The starting design was a 126-residue nanobody set against a leucine-rich repeat domain-containing protein from Lachnospiraceae. Its CDR3 loop lay along a strand near the C-terminus of the target sequence and reached the preceding loop and helix, while CDR1 rested on the same strand. All structures and binding outcomes described here were computed predictions, and none was measured.

Target sequence: MSDQLNEIGDRAFFGCGSLDLLIIPDSVTKIGQDAFTGTNKQFIIQCSFGSYAEEYARKNKIKYQLV

Starting nanobody: EVQLQASGGGLVQAGGSLRLSCAASGRTYSIYRMAWFRQAPGKEREFVTAIDWSDGDTSYTDSVKGRFTISRDNAKNTVYLEMNSLKPEDTAVYYCATSNVYDADTSEPSLSYAYWGQGTQVTVSS

Residues are numbered sequentially along each chain, without an antibody numbering scheme. In the binder's CDR3, Val101 lay against target Ile44 and Gln65, and Tyr102 against Arg58 and Tyr64. Binder Asp103 formed a salt bridge with target Lys63, and binder Ala104 met Lys61. From CDR1, Tyr32 reached target Tyr64 and Leu66. Each variant was made from, and compared with, the best design so far, called the reference.

The first replacement, Y32R, put a flexible, positively charged side chain in place of the CDR1 ring that touched target Tyr64 and Leu66. The variant ranked lower than the starting design. It could not be placed on the target with confidence, so its contacts were unknown, but a charged group was probably a poor partner for these largely nonpolar side chains.

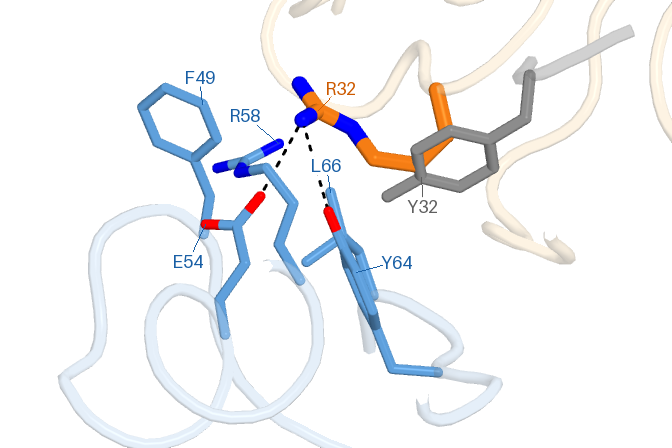
Y32R near target Arg58, Tyr64 and Leu66, with the old side chain in gray, the new one in orange and target residues in blue. Only one of the repeated predictions is pictured each time, with dashes for its possible hydrogen bonds; the description keeps to bonds found in a majority of the models.

Y102I exchanged a CDR3 ring for a branched aliphatic side chain. The tyrosine had lain against target Arg58 and Tyr64 and shared a backbone hydrogen bond with the latter. Predicted affinity decreased, and no reliable binding geometry emerged. Hydrophobicity alone was apparently no substitute for a long, flat aromatic group.

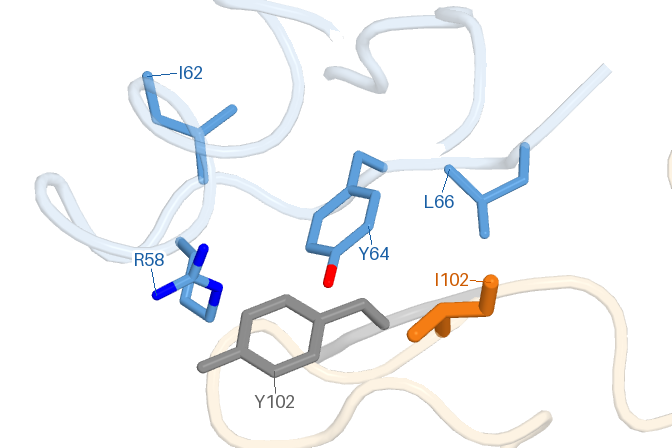
Y102I beside target Arg58, Ile62, Tyr64 and Leu66.

Y32R/Y102T replaced both binder tyrosines that touched target Tyr64, one with arginine and the other with a small polar residue. The pair was expected to reduce affinity. The position of the nanobody became uncertain, and this variant alone could not show how much the threonine contributed.

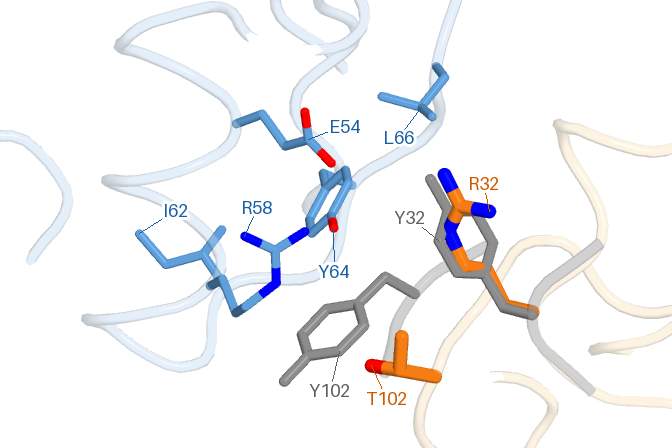
Y32R/Y102T laid onto the earlier design's pose, with target Arg58, Tyr64 and Leu66.

Y102T was then made alone, removing the ring next to target Arg58 and Tyr64 while keeping binder Tyr32. It too ranked worse and gave no dependable complex. Although threonine retains a hydroxyl, it was probably too short to cover the surface that tyrosine had covered.

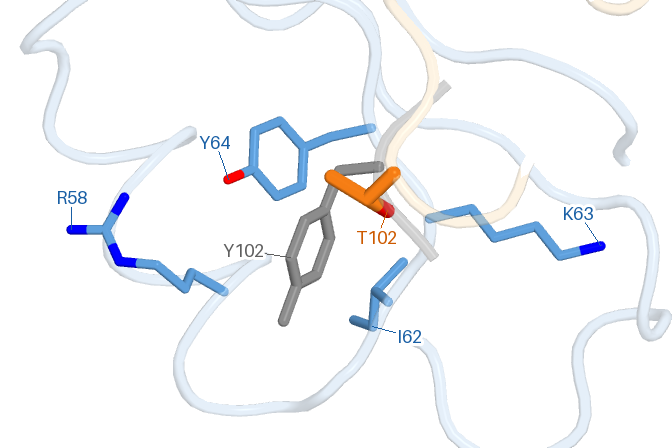
Y102T with target Arg58, Ile62, Lys63 and Tyr64.

Y102V offered the same target residues, Arg58 and Tyr64, a side chain shaped like threonine but wholly nonpolar. Predicted affinity again decreased, with no well-defined placement. Isoleucine, threonine and valine all retain the backbone groups needed for the hydrogen bond, so their shared result suggested that the tyrosine side chain itself mattered. The starting design remained the reference.

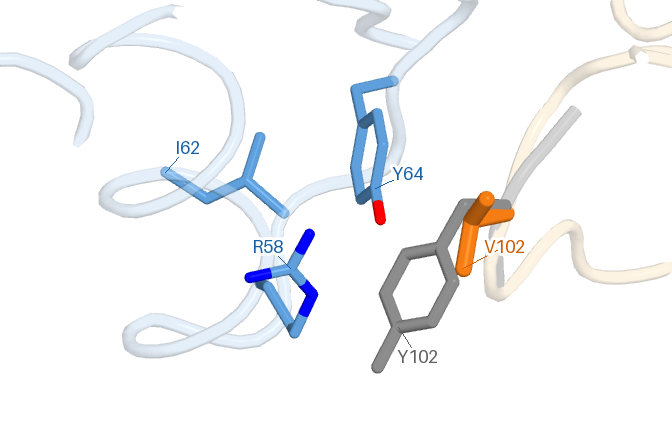
Y102V next to target Arg58, Ile62 and Tyr64.

Further along CDR3, A104P introduced proline where alanine had touched Lys61 in the target loop. This variant ranked higher and became the reference. Pro104 contacted both Lys61 and Lys63. Elsewhere, binder Asn100 gained hydrogen bonds to the backbone of target Leu66, including one from its own backbone, and binder Ser54 gained one to Arg58, while Tyr32 loosened its contact with Leu66. Proline restricts backbone rotation and may have held CDR3 in a shape suited to pairing with the target strand.

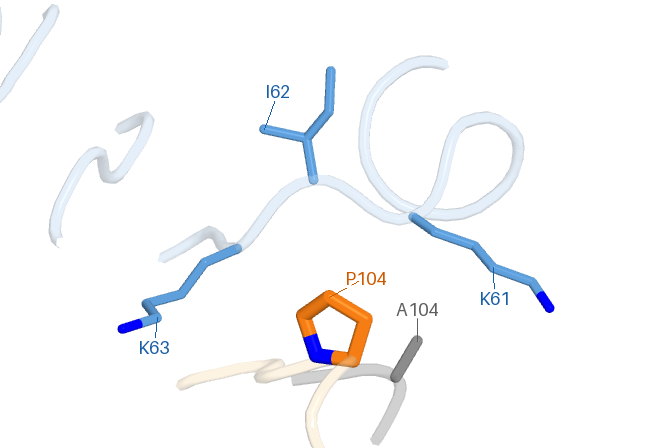
A104P beside target Lys61, Ile62 and Lys63.

D55E/Y102D lengthened a CDR2 aspartate that had no consistent target contact and put a carboxylate in place of Tyr102, which now touched target Arg58, Lys61, Ile62 and Tyr64. Predicted affinity decreased sharply, and the complex could not be modelled reliably. The two replacements were not separated, but the earlier results made loss of the ring the likelier cause. A negative charge near the target's basic residues did not appear to compensate.

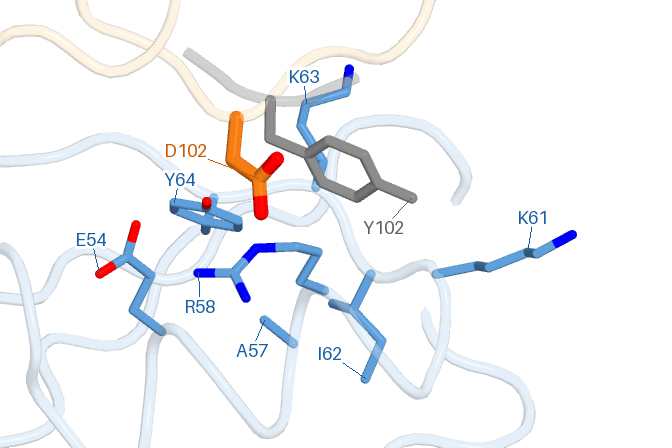
Y102D, from the variant laid onto the earlier design's pose, among target Arg58, Lys61, Ile62 and Tyr64.

D55N neutralized that same CDR2 aspartate, which lacked a steady partner on the target. The ranking was essentially unchanged, and the replacement was not kept. Asn55 grazed target Arg58, and binder Asp52 gained a salt bridge to that arginine. The charge at position 55 seemed to matter little at this stage.

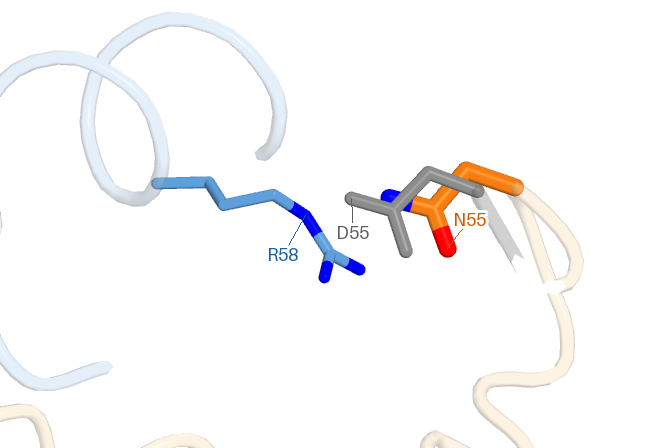
D55N and target Arg58.

N100L/V101Q reversed the polarity of two CDR3 neighbors. Asn100 had hydrogen-bonded to the backbone of target Leu66, and Val101 had rested on Gln65. The variant ranked far lower, with no trustworthy binding geometry. Leucine cannot form side-chain hydrogen bonds, and glutamine lacks the branching that inclines valine toward an extended backbone. Either change might have disturbed pairing with the target strand.

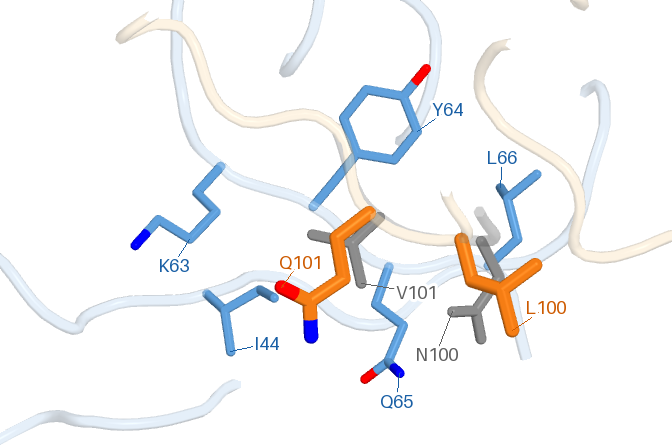
N100L/V101Q alongside target Ile44, Gln65 and Leu66.

In Y32L/T106G, leucine replaced a tyrosine that by now only brushed target Tyr64 and Leu66, and glycine replaced a CDR3 threonine with no persistent contact. Predicted affinity increased, and both replacements entered the reference. Leu32 settled against Tyr64 and Leu66, whereas Gly106 still had no steady partner. A closer nonpolar fit was a plausible explanation, although glycine could also have helped by freeing the loop, and neither replacement was examined alone.

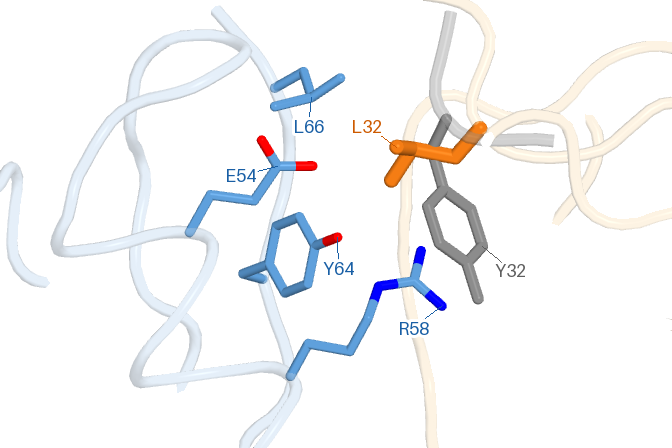
Y32L with target Glu54, Arg58, Tyr64 and Leu66.

S54I placed a larger, nonpolar side chain in CDR2, where serine was making only marginal contact with target Arg58. The replacement was expected to enhance affinity and was carried forward. Ile54 lay against the arginine, and binder Asp55 gained a salt bridge to it. Arginine has a hydrocarbon stem as well as a charged tip, and the isoleucine may have steadied it within reach of the binder's carboxylates.

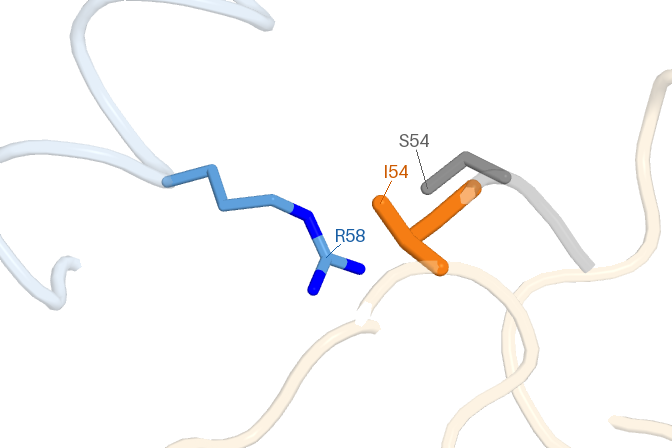
S54I beside target Arg58.

S30G/L32F altered two CDR1 residues, a serine at the fringe of target Leu66 and the leucine seated on Tyr64 and Leu66. The variant ranked much worse. Gly30 and Phe32 kept much the same contacts as their predecessors, and binder Val101 gained one with Lys63. However, binder Asp52 and Asp55 both lost their salt bridges to target Arg58, and Tyr102 lost contact with Lys61. The change in CDR1 appeared to have shifted the way the other loops met the target.

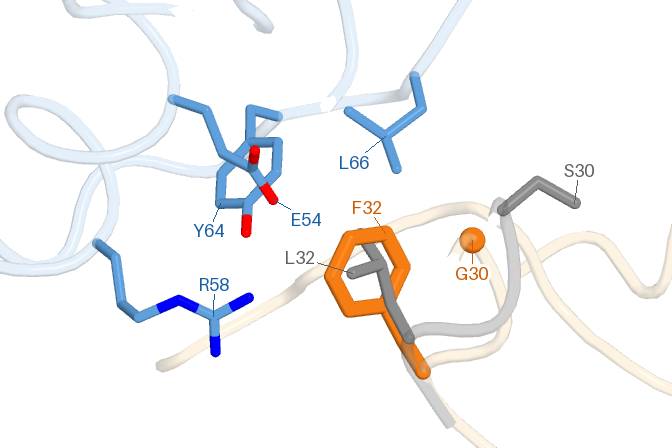
S30G/L32F near target Glu54, Arg58, Tyr64 and Leu66.

L32P put proline in place of the leucine that contacted target Tyr64 and Leu66. A large decrease in predicted affinity followed. Pro32 only skimmed Arg58 and Tyr64 and no longer reached Leu66. Its compact ring probably left the nonpolar patch poorly covered, and it may also have distorted CDR1.

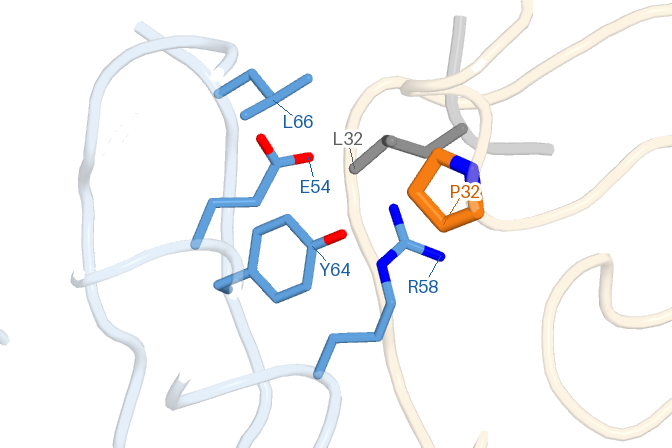
L32P with target Arg58, Tyr64 and Leu66.

N100D substituted a carboxylate of similar shape for the amide of the CDR3 residue bonded to the backbone of target Leu66. Predicted affinity stayed about the same, and the reference kept asparagine. Asp100 preserved the backbone-to-backbone bond but traded the other bond to Leu66 for one to target Gln65, an exchange that seemed roughly even.

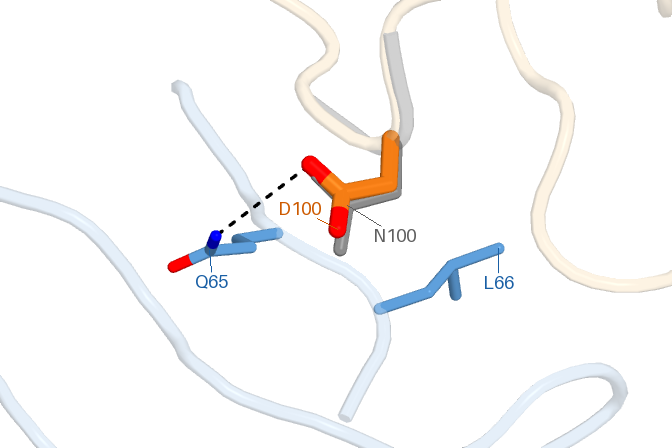
N100D next to target Gln65 and Leu66.

L32F, now with binder Ser30 intact, set an aromatic ring where leucine had met target Tyr64 and Leu66. The variant ranked far lower, so phenylalanine was sufficient for a large predicted loss without S30G. Phe32 still touched both residues, and binder Val101 gained contacts with Ile44 and Lys63. Yet both salt bridges to target Arg58 disappeared again, along with the backbone-to-backbone bond between binder Asn100 and Leu66. Tyrosine had been accommodated here in earlier designs, but in this reference a ring seemed to fit only at the expense of polar contacts elsewhere.

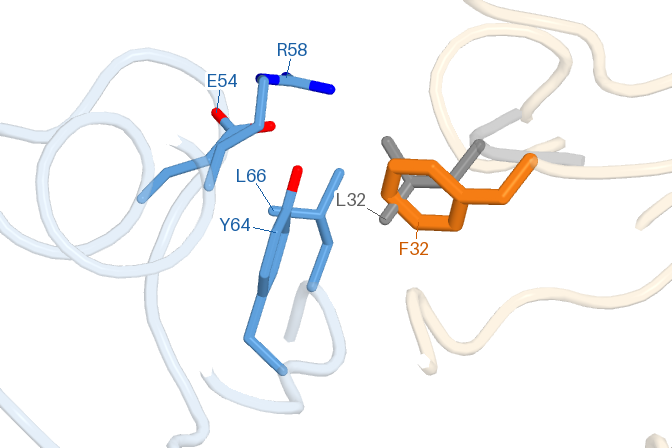
L32F among target Glu54, Arg58, Tyr64 and Leu66.

S30M extended the CDR1 serine that scarcely reached target Leu66 into a long, flexible, nonpolar side chain. This variant ranked better and became the reference. Met30 contacted both Leu66 and Val67, probably enlarging the nonpolar area buried beside binder Leu32.

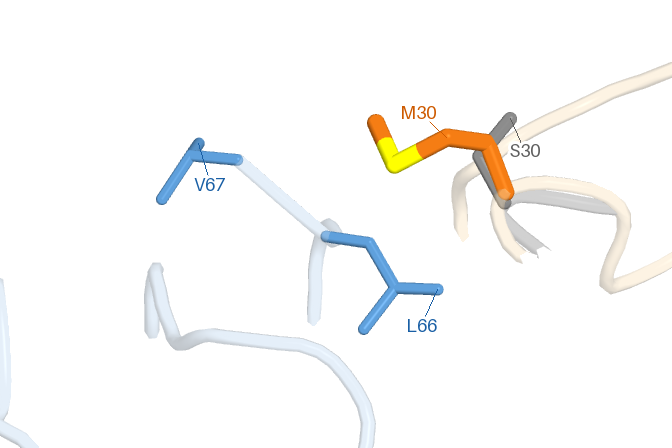
S30M beside target Leu66 and Val67.

V101Y introduced a large aromatic side chain where the CDR3 valine rested on target Gln65. It was expected to reduce affinity and was not retained. Tyr101 lay against Ile44 instead of Gln65, and the neighboring binder Tyr102 lost its contact with Lys61. The extra bulk may have nudged CDR3 out of its preferred position.

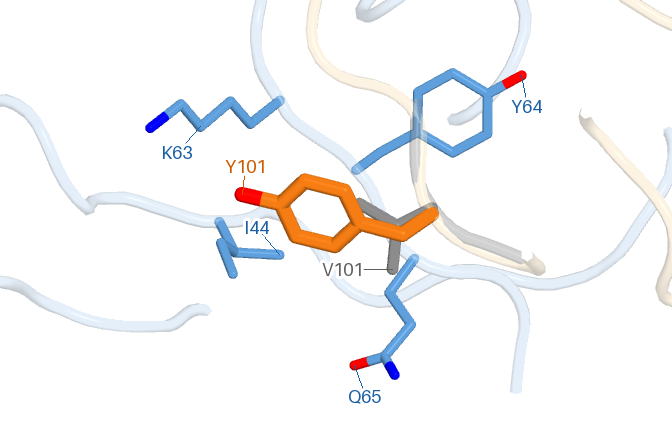
V101Y with target Ile44, Lys63, Tyr64 and Gln65.

The best design overall carried S30M/Y32L/S54I/A104P/T106G. It ranked far higher than the starting nanobody, and its interface was predicted with confidence.

Final nanobody: EVQLQASGGGLVQAGGSLRLSCAASGRTYMILRMAWFRQAPGKEREFVTAIDWIDGDTSYTDSVKGRFTISRDNAKNTVYLEMNSLKPEDTAVYYCATSNVYDPDGSEPSLSYAYWGQGTQVTVSS

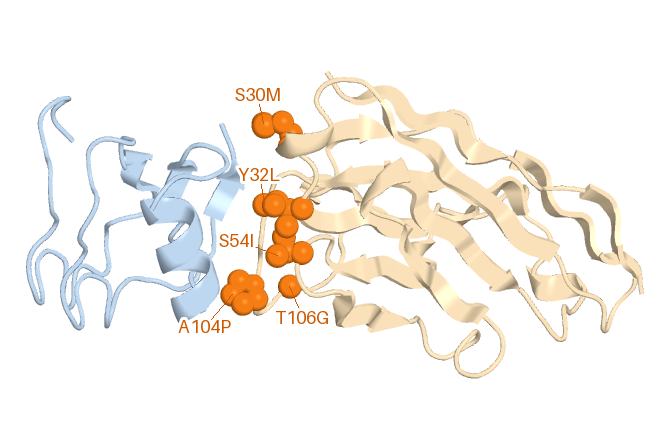
The whole final complex, with the target in pale blue, the binder in pale orange and the side chains that differ from the start as orange spheres.

The predictions favored a binder whose CDR3 paired with the target strand through backbone hydrogen bonds, from Asn100 to target Leu66 and from Tyr102 to target Tyr64. Tyrosine was preferred at position 102 over every alternative tried, and it spanned target Arg58, Lys61, Ile62 and Tyr64. Position 100 accepted either asparagine or aspartate, and a compact valine at 101 suited target Gln65. Binder Asp103 supplied a salt bridge to Lys63, though it was never varied, and proline at 104 fitted the target loop from Lys61 to Lys63.

On either side of this core, the predictions favored nonpolar side chains of suitable shape. In CDR1, Met30 and Leu32 covered target Tyr64, Leu66 and Val67, while the unvaried Tyr29 touched Phe49. The gain that came with Leu32 could not be separated from any effect of Gly106. In CDR2, Ile54 lay against target Arg58, flanked by salt bridges from Asp52 and Asp55. The choices to avoid were small, aliphatic or acidic residues at binder position 102, arginine, proline or phenylalanine at 32, tyrosine at 101, and the N100L/V101Q pair. Larger side chains were predicted to help where they reached lightly touched target surface and left the existing contacts in place.